Substitutions in a nanobody modelled against an archaeal output domain

The nanobody covered a largely hydrophobic surface, formed by helices and their adjoining loops, on a Nitrosopumilus output domain-containing protein from a Thermoprotei archaeon. Every structure and binding effect described here was a computed estimate, and none was measured. Residues are numbered sequentially along each chain, without an antibody numbering scheme.

Target sequence: MSEKRELVRNFLKEVLSEVFAPSFYVVLEYHTSKMLGEDFADCLMRDPRKAYEIMTKVLNSEYTVHILDSLVSRHLESLGIDIKDSIMKLKEGDNKLIILAAEKYFKLRRRK

Starting nanobody sequence: EVQLVESGGGLVQAGGSLRLSCVASGITIEFSPIAWYRQPPGNERDWVATIIGSFILYADSVKGRFTVSRDNAKNTLYLQMNSLEPEDTATYYCWDRLNRIWGQGTLVTVSS

The predicted pose of the binder on its target:
Amino acid sequence: MSEKRELVRNFLKEVLSEVFAPSFYVVLEYHTSKMLGEDFADCLMRDPRKAYEIMTKVLNSEYTVHILDSLVSRHLESLGIDIKDSIMKLKEGDNKLIILAAEKYFKLRRRK
Amino acid sequence: EVQLVESGGGLVQAGGSLRLSCVASGITIEFSPIAWYRQPPGNERDWVATIIGSFILYADSVKGRFTVSRDNAKNTLYLQMNSLEPEDTATYYCWDRLNRIWGQGTLVTVSS
């Protein structure tokens, strides 16, 4: 459990920096800590719906969260990882795709 | 065809101000994930700011001095640059993250 949490944390730090903004993960951590007193990755692993709600609040709309999901999906595709909607699945309480994406992402990175 | 055209660059004294424009065609800039980047002479492109919907995030080096805004009627993104420093000398680009389109850039030179 804690190893998968760290994979997801580092995956989000790297990928959100690449596809959106270098400091965006810090913004997510700040708001999660302020609202819940815990890490964003911890929240995502424990309660994916809550993590989605935090992202929606930080980004001010579900439309913007959908755009971010599209950017993540396109980035993964460019790396040969065929996983789509990993962020939008959090809305349904499902963190399985984002965990799988993180696992595949770091498997490719270790070979490089 | 998606096209981004930057303008408004020029020579300015340290402490001065400039406003850059990024005019978009082939997309609706209101709903596009657009970023400002800059490339100092002889260096890599550095992230400056990202806007998605109503959410805006700035690099620490420009926070408080630079402001991003949008005029949806003119399909134009602006970068207001105040308190300019010689270190701000660079070619400034707007970048459409979803379509992977760069503008041609506009040169800003800040003299001491």

Target F20 lay at the centre of the site, against binder T50, I52 and F55 of CDR2 and R97 of CDR3. Binder W47 and L57 covered the neighbouring target loop, A21 to S23, while CDR1 and CDR3 met the helix running from target Y63 to R74. All substitutions were in the binder, and each mutant was built on and compared with the baseline, the best design up to that point.

The CDR2 substitution Y58→R was predicted to leave binding essentially unchanged. The tyrosine had only grazed target S23, and the arginine found no steady partner. Elsewhere, binder L98 gained contact with target L71 and binder L57 lost contact with target V27. The starting design remained the baseline.

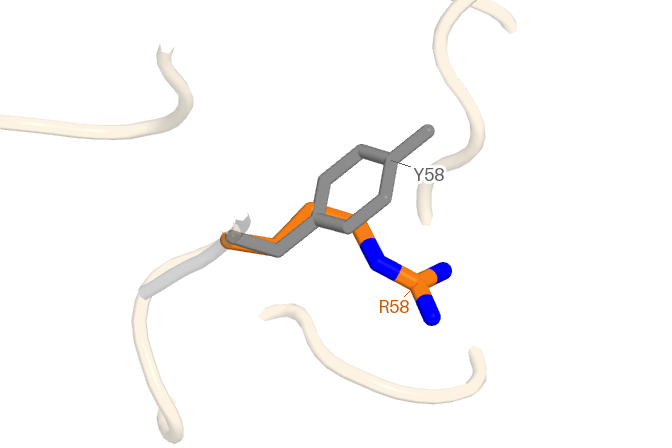
Y58→R, with no target residue near enough to draw; close-ups show old side chains in gray, new ones in orange and target residues in blue. Only one of the repeated predictions is pictured each time, with dashes for its possible hydrogen bonds; the text follows the consensus of the predictions, so the two can differ.

F31→W/T50→Y/L57→F/L98→N was predicted to weaken binding greatly and was discarded. Binder T50 had packed against target F20 and hydrogen-bonded to its backbone, while binder L57 had lain across target A21, S23, F24 and V27. Larger rings may have crowded these sites, but the mutant could not be placed reliably, and no single substitution could be blamed.

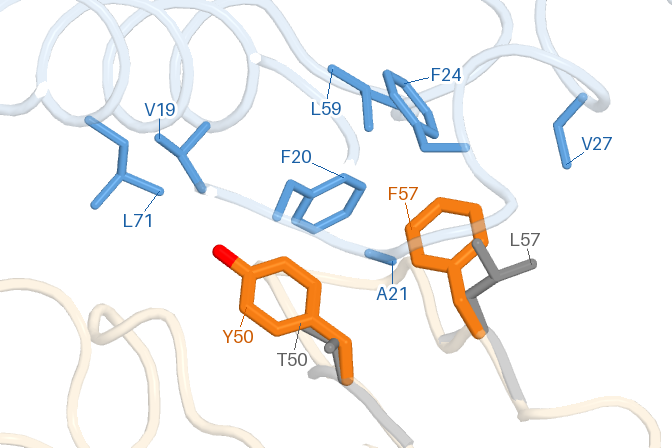
L57→F and T50→Y overlaid on the baseline pose, near target F20, A21, F24 and V27.

For I52→L/S54→Q/L57→V/L98→N, the prediction was much weaker binding, with no dependable pose, and the baseline stood. A shorter valine at binder position 57 might have covered less of target F24 and V27. Asparagine also put a polar group where binder L98 had packed against target R74, though neither effect was tested alone.

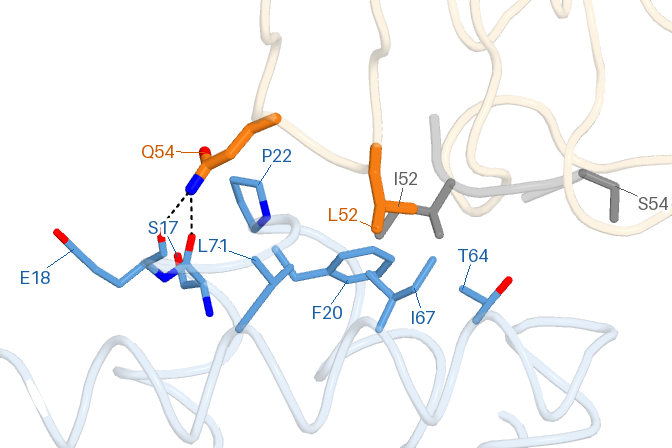
I52→L and S54→Q, with target F20, T64 and I67.

I29→V/S32→A/L57→N/R97→Y was rejected after a prediction of sharply weakened binding. Its position on the target was uncertain. Binder I29 and S32 had made no steady contacts, so suspicion fell on the polar asparagine facing target F24 and V27, and on the rigid tyrosine replacing an arginine that had lain against target V19 and F20.

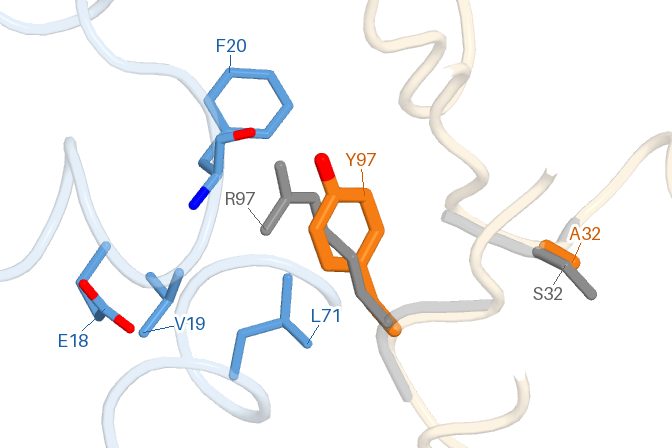
R97→Y and S32→A overlaid on the baseline pose, near target V19, F20 and L71.

E30→R/I52→L was predicted to strengthen binding and became the baseline. Binder position 30, in CDR1, had no steady target contact with either charge. Binder L52 met target F20, T64 and I67 just as the isoleucine had, and binder L98 gained contact with target L71. Leucine's different branching may have fitted better, but the contacts did not show which substitution mattered.

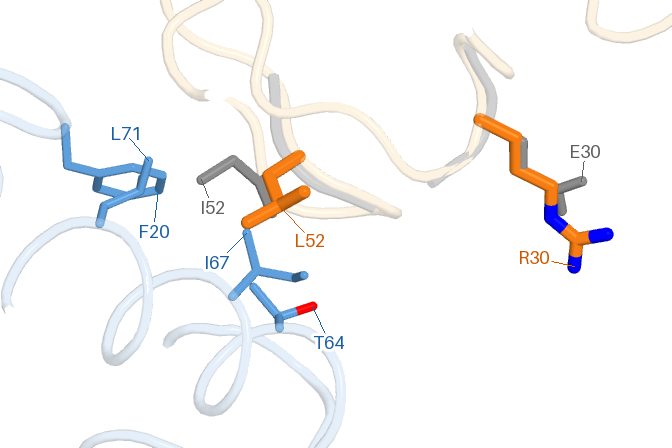
I52→L and E30→R, with target F20, T64, I67 and L71.

With F31→L/S54→E/R97→S, binding was predicted to strengthen, and all three were carried forward. Binder L31 still packed on target Y63 and added a hydrogen bond to it through its own backbone. Binder E54 rested against target N60, where the serine had formed a hydrogen bond. Binder S97 only brushed target V19 and L71, giving up the arginine's packing and its bonds to the backbone of target E18 and F20. Those bonds were evidently dispensable in this combination.

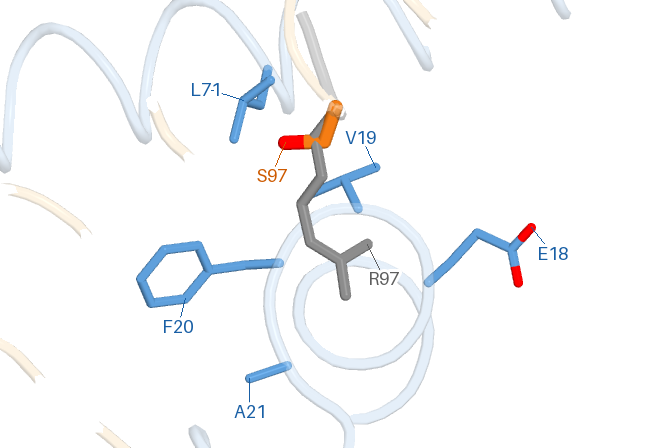
R97→S, with target E18, V19, F20 and L71.

I34→L/E54→S/S97→R/L98→W, which included two reversions, was predicted to strengthen binding and replaced the baseline. Binder S54 recovered its hydrogen bond to target N60, and binder R97 again packed on target V19 and F20 and bonded to the F20 backbone. Binder position 34 had no steady contact before or after, and binder L31 lost its bond to target Y63. Binder W98 kept the backbone hydrogen bond to target R74 while spreading across target S70, L71 and R74. A broad indole suits such a mixture of aliphatic surface and arginine, although its contribution was not isolated.

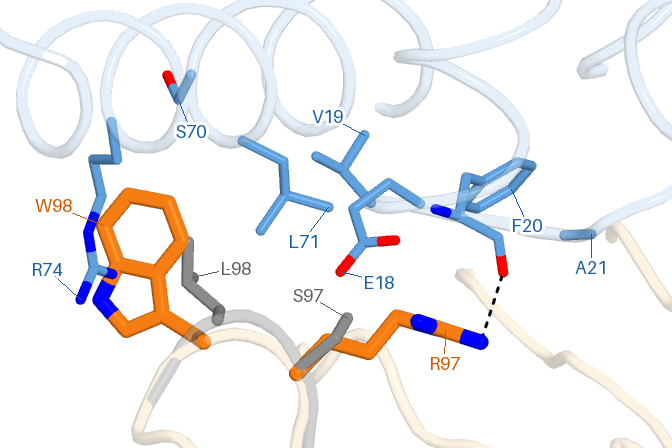
L98→W and S97→R, with target V19, F20, S70, L71 and R74.

On its own, R97→L was predicted to strengthen binding, and it was retained. The leucine kept the packing on target F20 but lost the backbone hydrogen bond and the contact with target V19. Binder R100 also no longer lay close to the like charge of target R74. The gain plausibly came from placing a moderately sized, uncharged side chain on a hydrophobic patch, where burying arginine carries a desolvation cost.

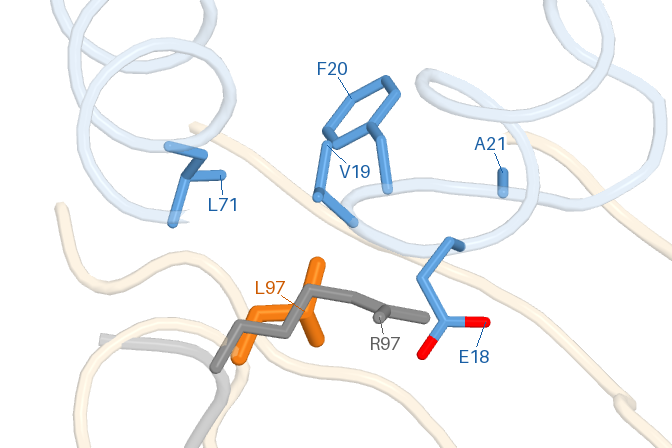
R97→L, with target V19, F20 and L71.

G53→L/L97→Q/W98→F was predicted to weaken binding and was not kept. Binder L53 reached target Y63, whereas the glycine had merely skimmed target T64. Binder Q97 packed on target F20 and hydrogen-bonded to the backbone of target V19 and F20, while the smaller F98 no longer covered target S70. The new bonds may not have repaid the cost of burying an amide and shrinking the ring.

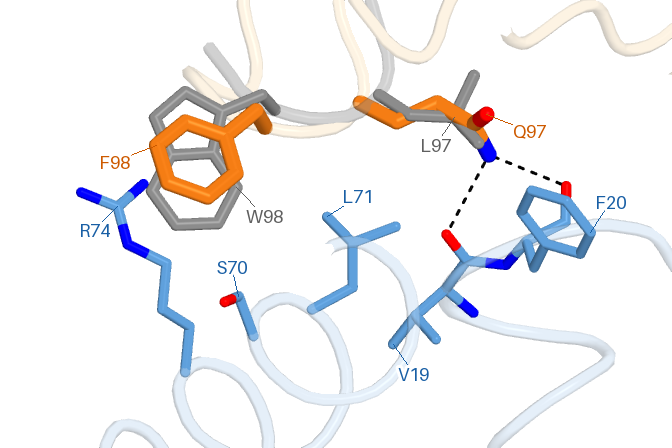
W98→F and L97→Q, with target V19, F20, S70, L71 and R74.

T50→E/F55→I/W98→Q/N99→W was predicted to weaken binding severely, and the baseline was unchanged. No credible pose emerged. The mutant introduced a charge beside target F20, removed the binder ring that had met target F20, F24, V58 and L59, and replaced the indole lying on target L71 and R74. Any of these could have been costly, whereas binder N99 had made only glancing contact with target R74.

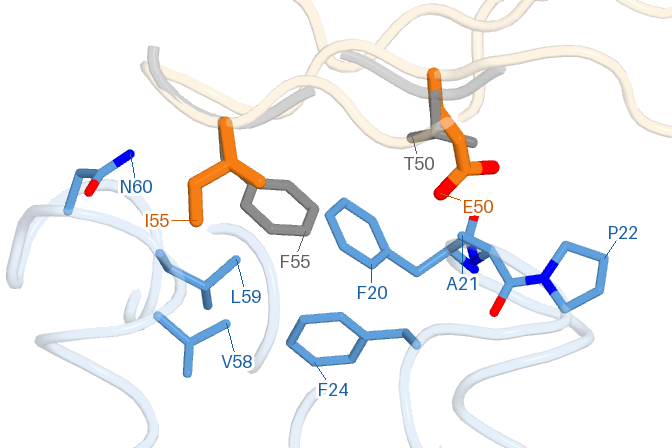
F55→I and T50→E overlaid on the baseline pose, near target F20, F24, V58 and L59.

The prediction for L31→Y/L57→F/L97→F was a large weakening of binding, so it was set aside. Three leucines became aromatic, including binder L57 against target S23, F24 and V27 and binder L97 against target F20. Crowding was a plausible cause, but the pose was too uncertain to show it.

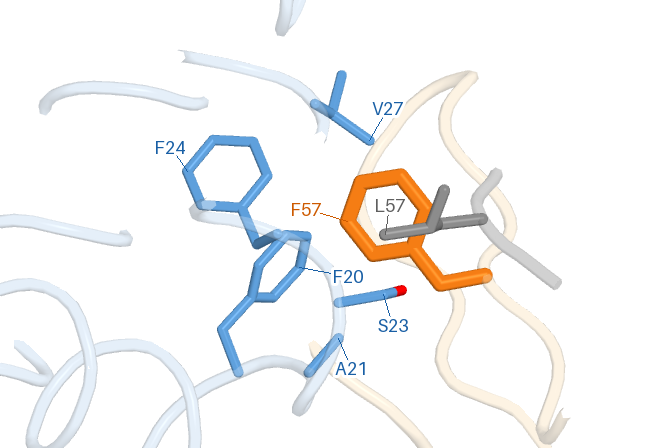
L57→F, with target F20, S23, F24 and V27.

L31→I made no appreciable difference to predicted binding, and the leucine stayed. Both isomers only brushed target Y63, so branching apparently mattered little at this edge of the interface.

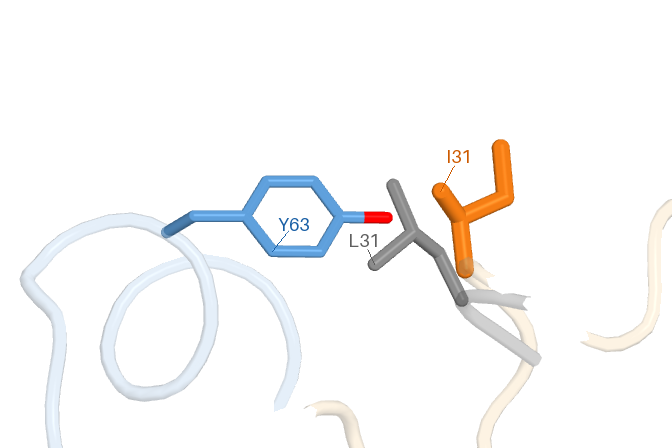
L31→I, with target Y63.

L31→F/L97→F was predicted to weaken binding substantially and was dropped. Binder F31 packed on target Y63, and binder F97 reached target V19 and L71 as well as F20, so lost contacts did not explain the result. Since earlier baselines had carried F31, a poor fit of the ring at position 97 was the likelier cause, though it was not tested separately.

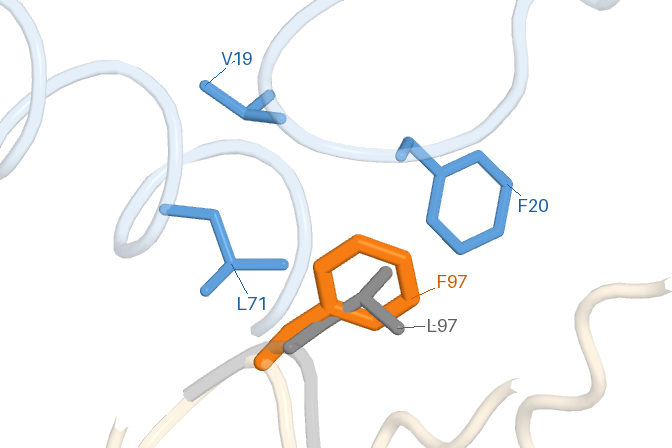
L97→F, with target V19, F20 and L71.

The single substitution F55→R was predicted to weaken binding drastically and was not adopted. The binder phenylalanine had sat among target F20, F24, V58 and L59, and with arginine there the nanobody had no reliable pose. This cluster of nonpolar side chains presumably offered nothing to compensate a buried charge.

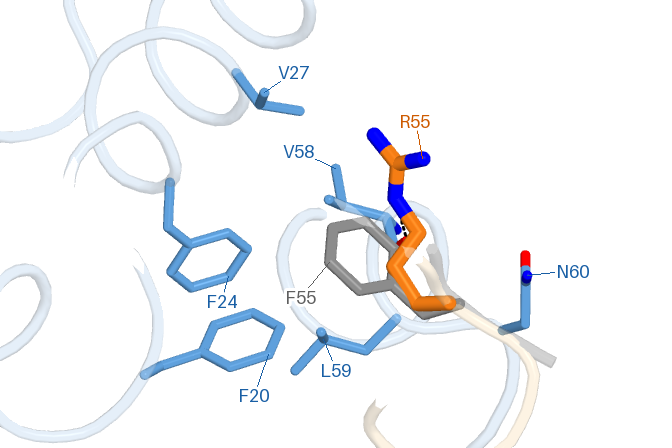
F55→R, with target F20, F24, V58 and L59.

L52→T/G53→N/L97→D left the baseline in place, as it was predicted to weaken binding heavily. The complex could not be modelled with confidence. Both binder leucines had packed on target F20, and L52 also on target T64 and I67. Threonine and aspartate probably suited this hydrophobic centre poorly, although the loss of the flexible glycine could also have contributed.

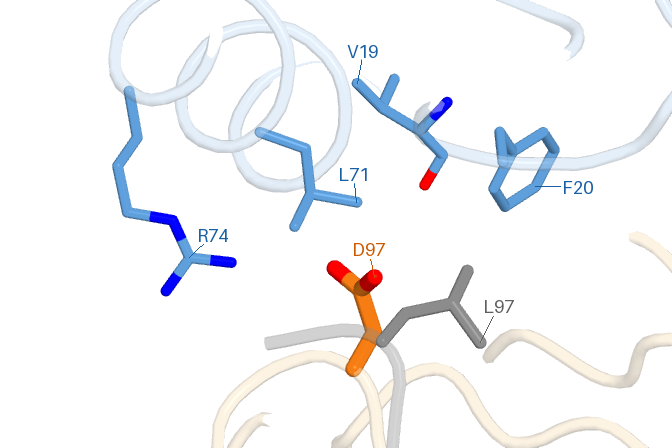
L97→D overlaid on the baseline pose, near target V19, F20 and L71.

For I29→V/G53→L/L97→S/W98→L, predicted binding stayed about level, and the baseline was retained. Binder position 29 still had no steady contact, and binder L53 packed on target Y63. Binder S97 touched target L71 in place of F20, while binder L98 kept target L71 and the backbone bond to R74 but lost S70. Binder R100 gained a hydrogen bond to target H75, and binder S54 lost its bond to target N60. Gains and losses may have cancelled, suggesting that neither L97 nor W98 was indispensable.

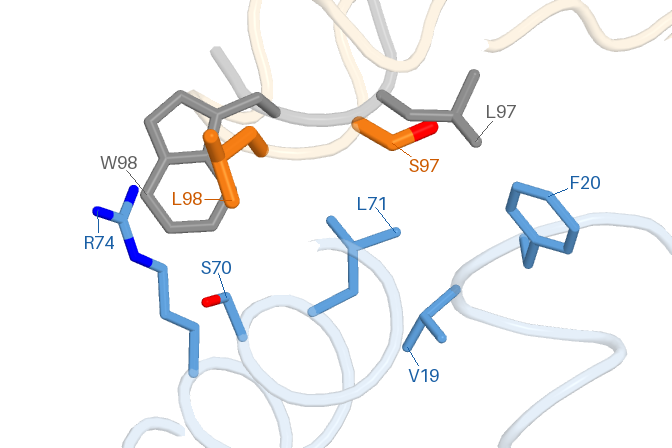
W98→L and L97→S, with target F20, S70, L71 and R74.

The best design overall was therefore the baseline established by R97→L, which differed from the start by E30→R/F31→L/I34→L/I52→L/R97→L/L98→W. It had a confidently modelled interface and was predicted to bind far more strongly than the starting nanobody.

Final nanobody sequence: EVQLVESGGGLVQAGGSLRLSCVASGITIRLSPLAWYRQPPGNERDWVATILGSFILYADSVKGRFTVSRDNAKNTLYLQMNSLEPEDTATYYCWDLWNRIWGQGTLVTVSS

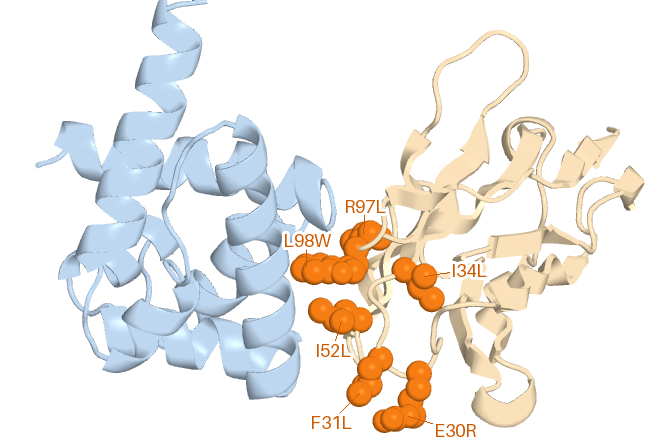
The final complex, with the target in pale blue, the binder in pale orange and side chains that differ from the start as orange spheres.

Taken together, the predictions favored a close, uncharged enclosure of target F20. This came from binder F55, which also met target F24, V58 and L59, from leucines at binder positions 52 and 97, and from the small T50 bonded to the target backbone. Around this centre they favored binder L57 on target F24 and V27, and a hydrophobic residue at position 98 on target L71, with tryptophan in the best design. Binder W47 on target A21 and P22 and binder P33 on target I67 and L71 completed the interface but were never varied, while binder positions 31 and 58 tolerated some change.

The clearest thing to avoid was a charge in place of binder F55. Aromatic rings or aspartate at position 97, and replacements of T50 or L57, also accompanied large predicted losses, though always alongside other substitutions. Additional contacts and hydrogen bonds were no guarantee of stronger predicted binding on this surface.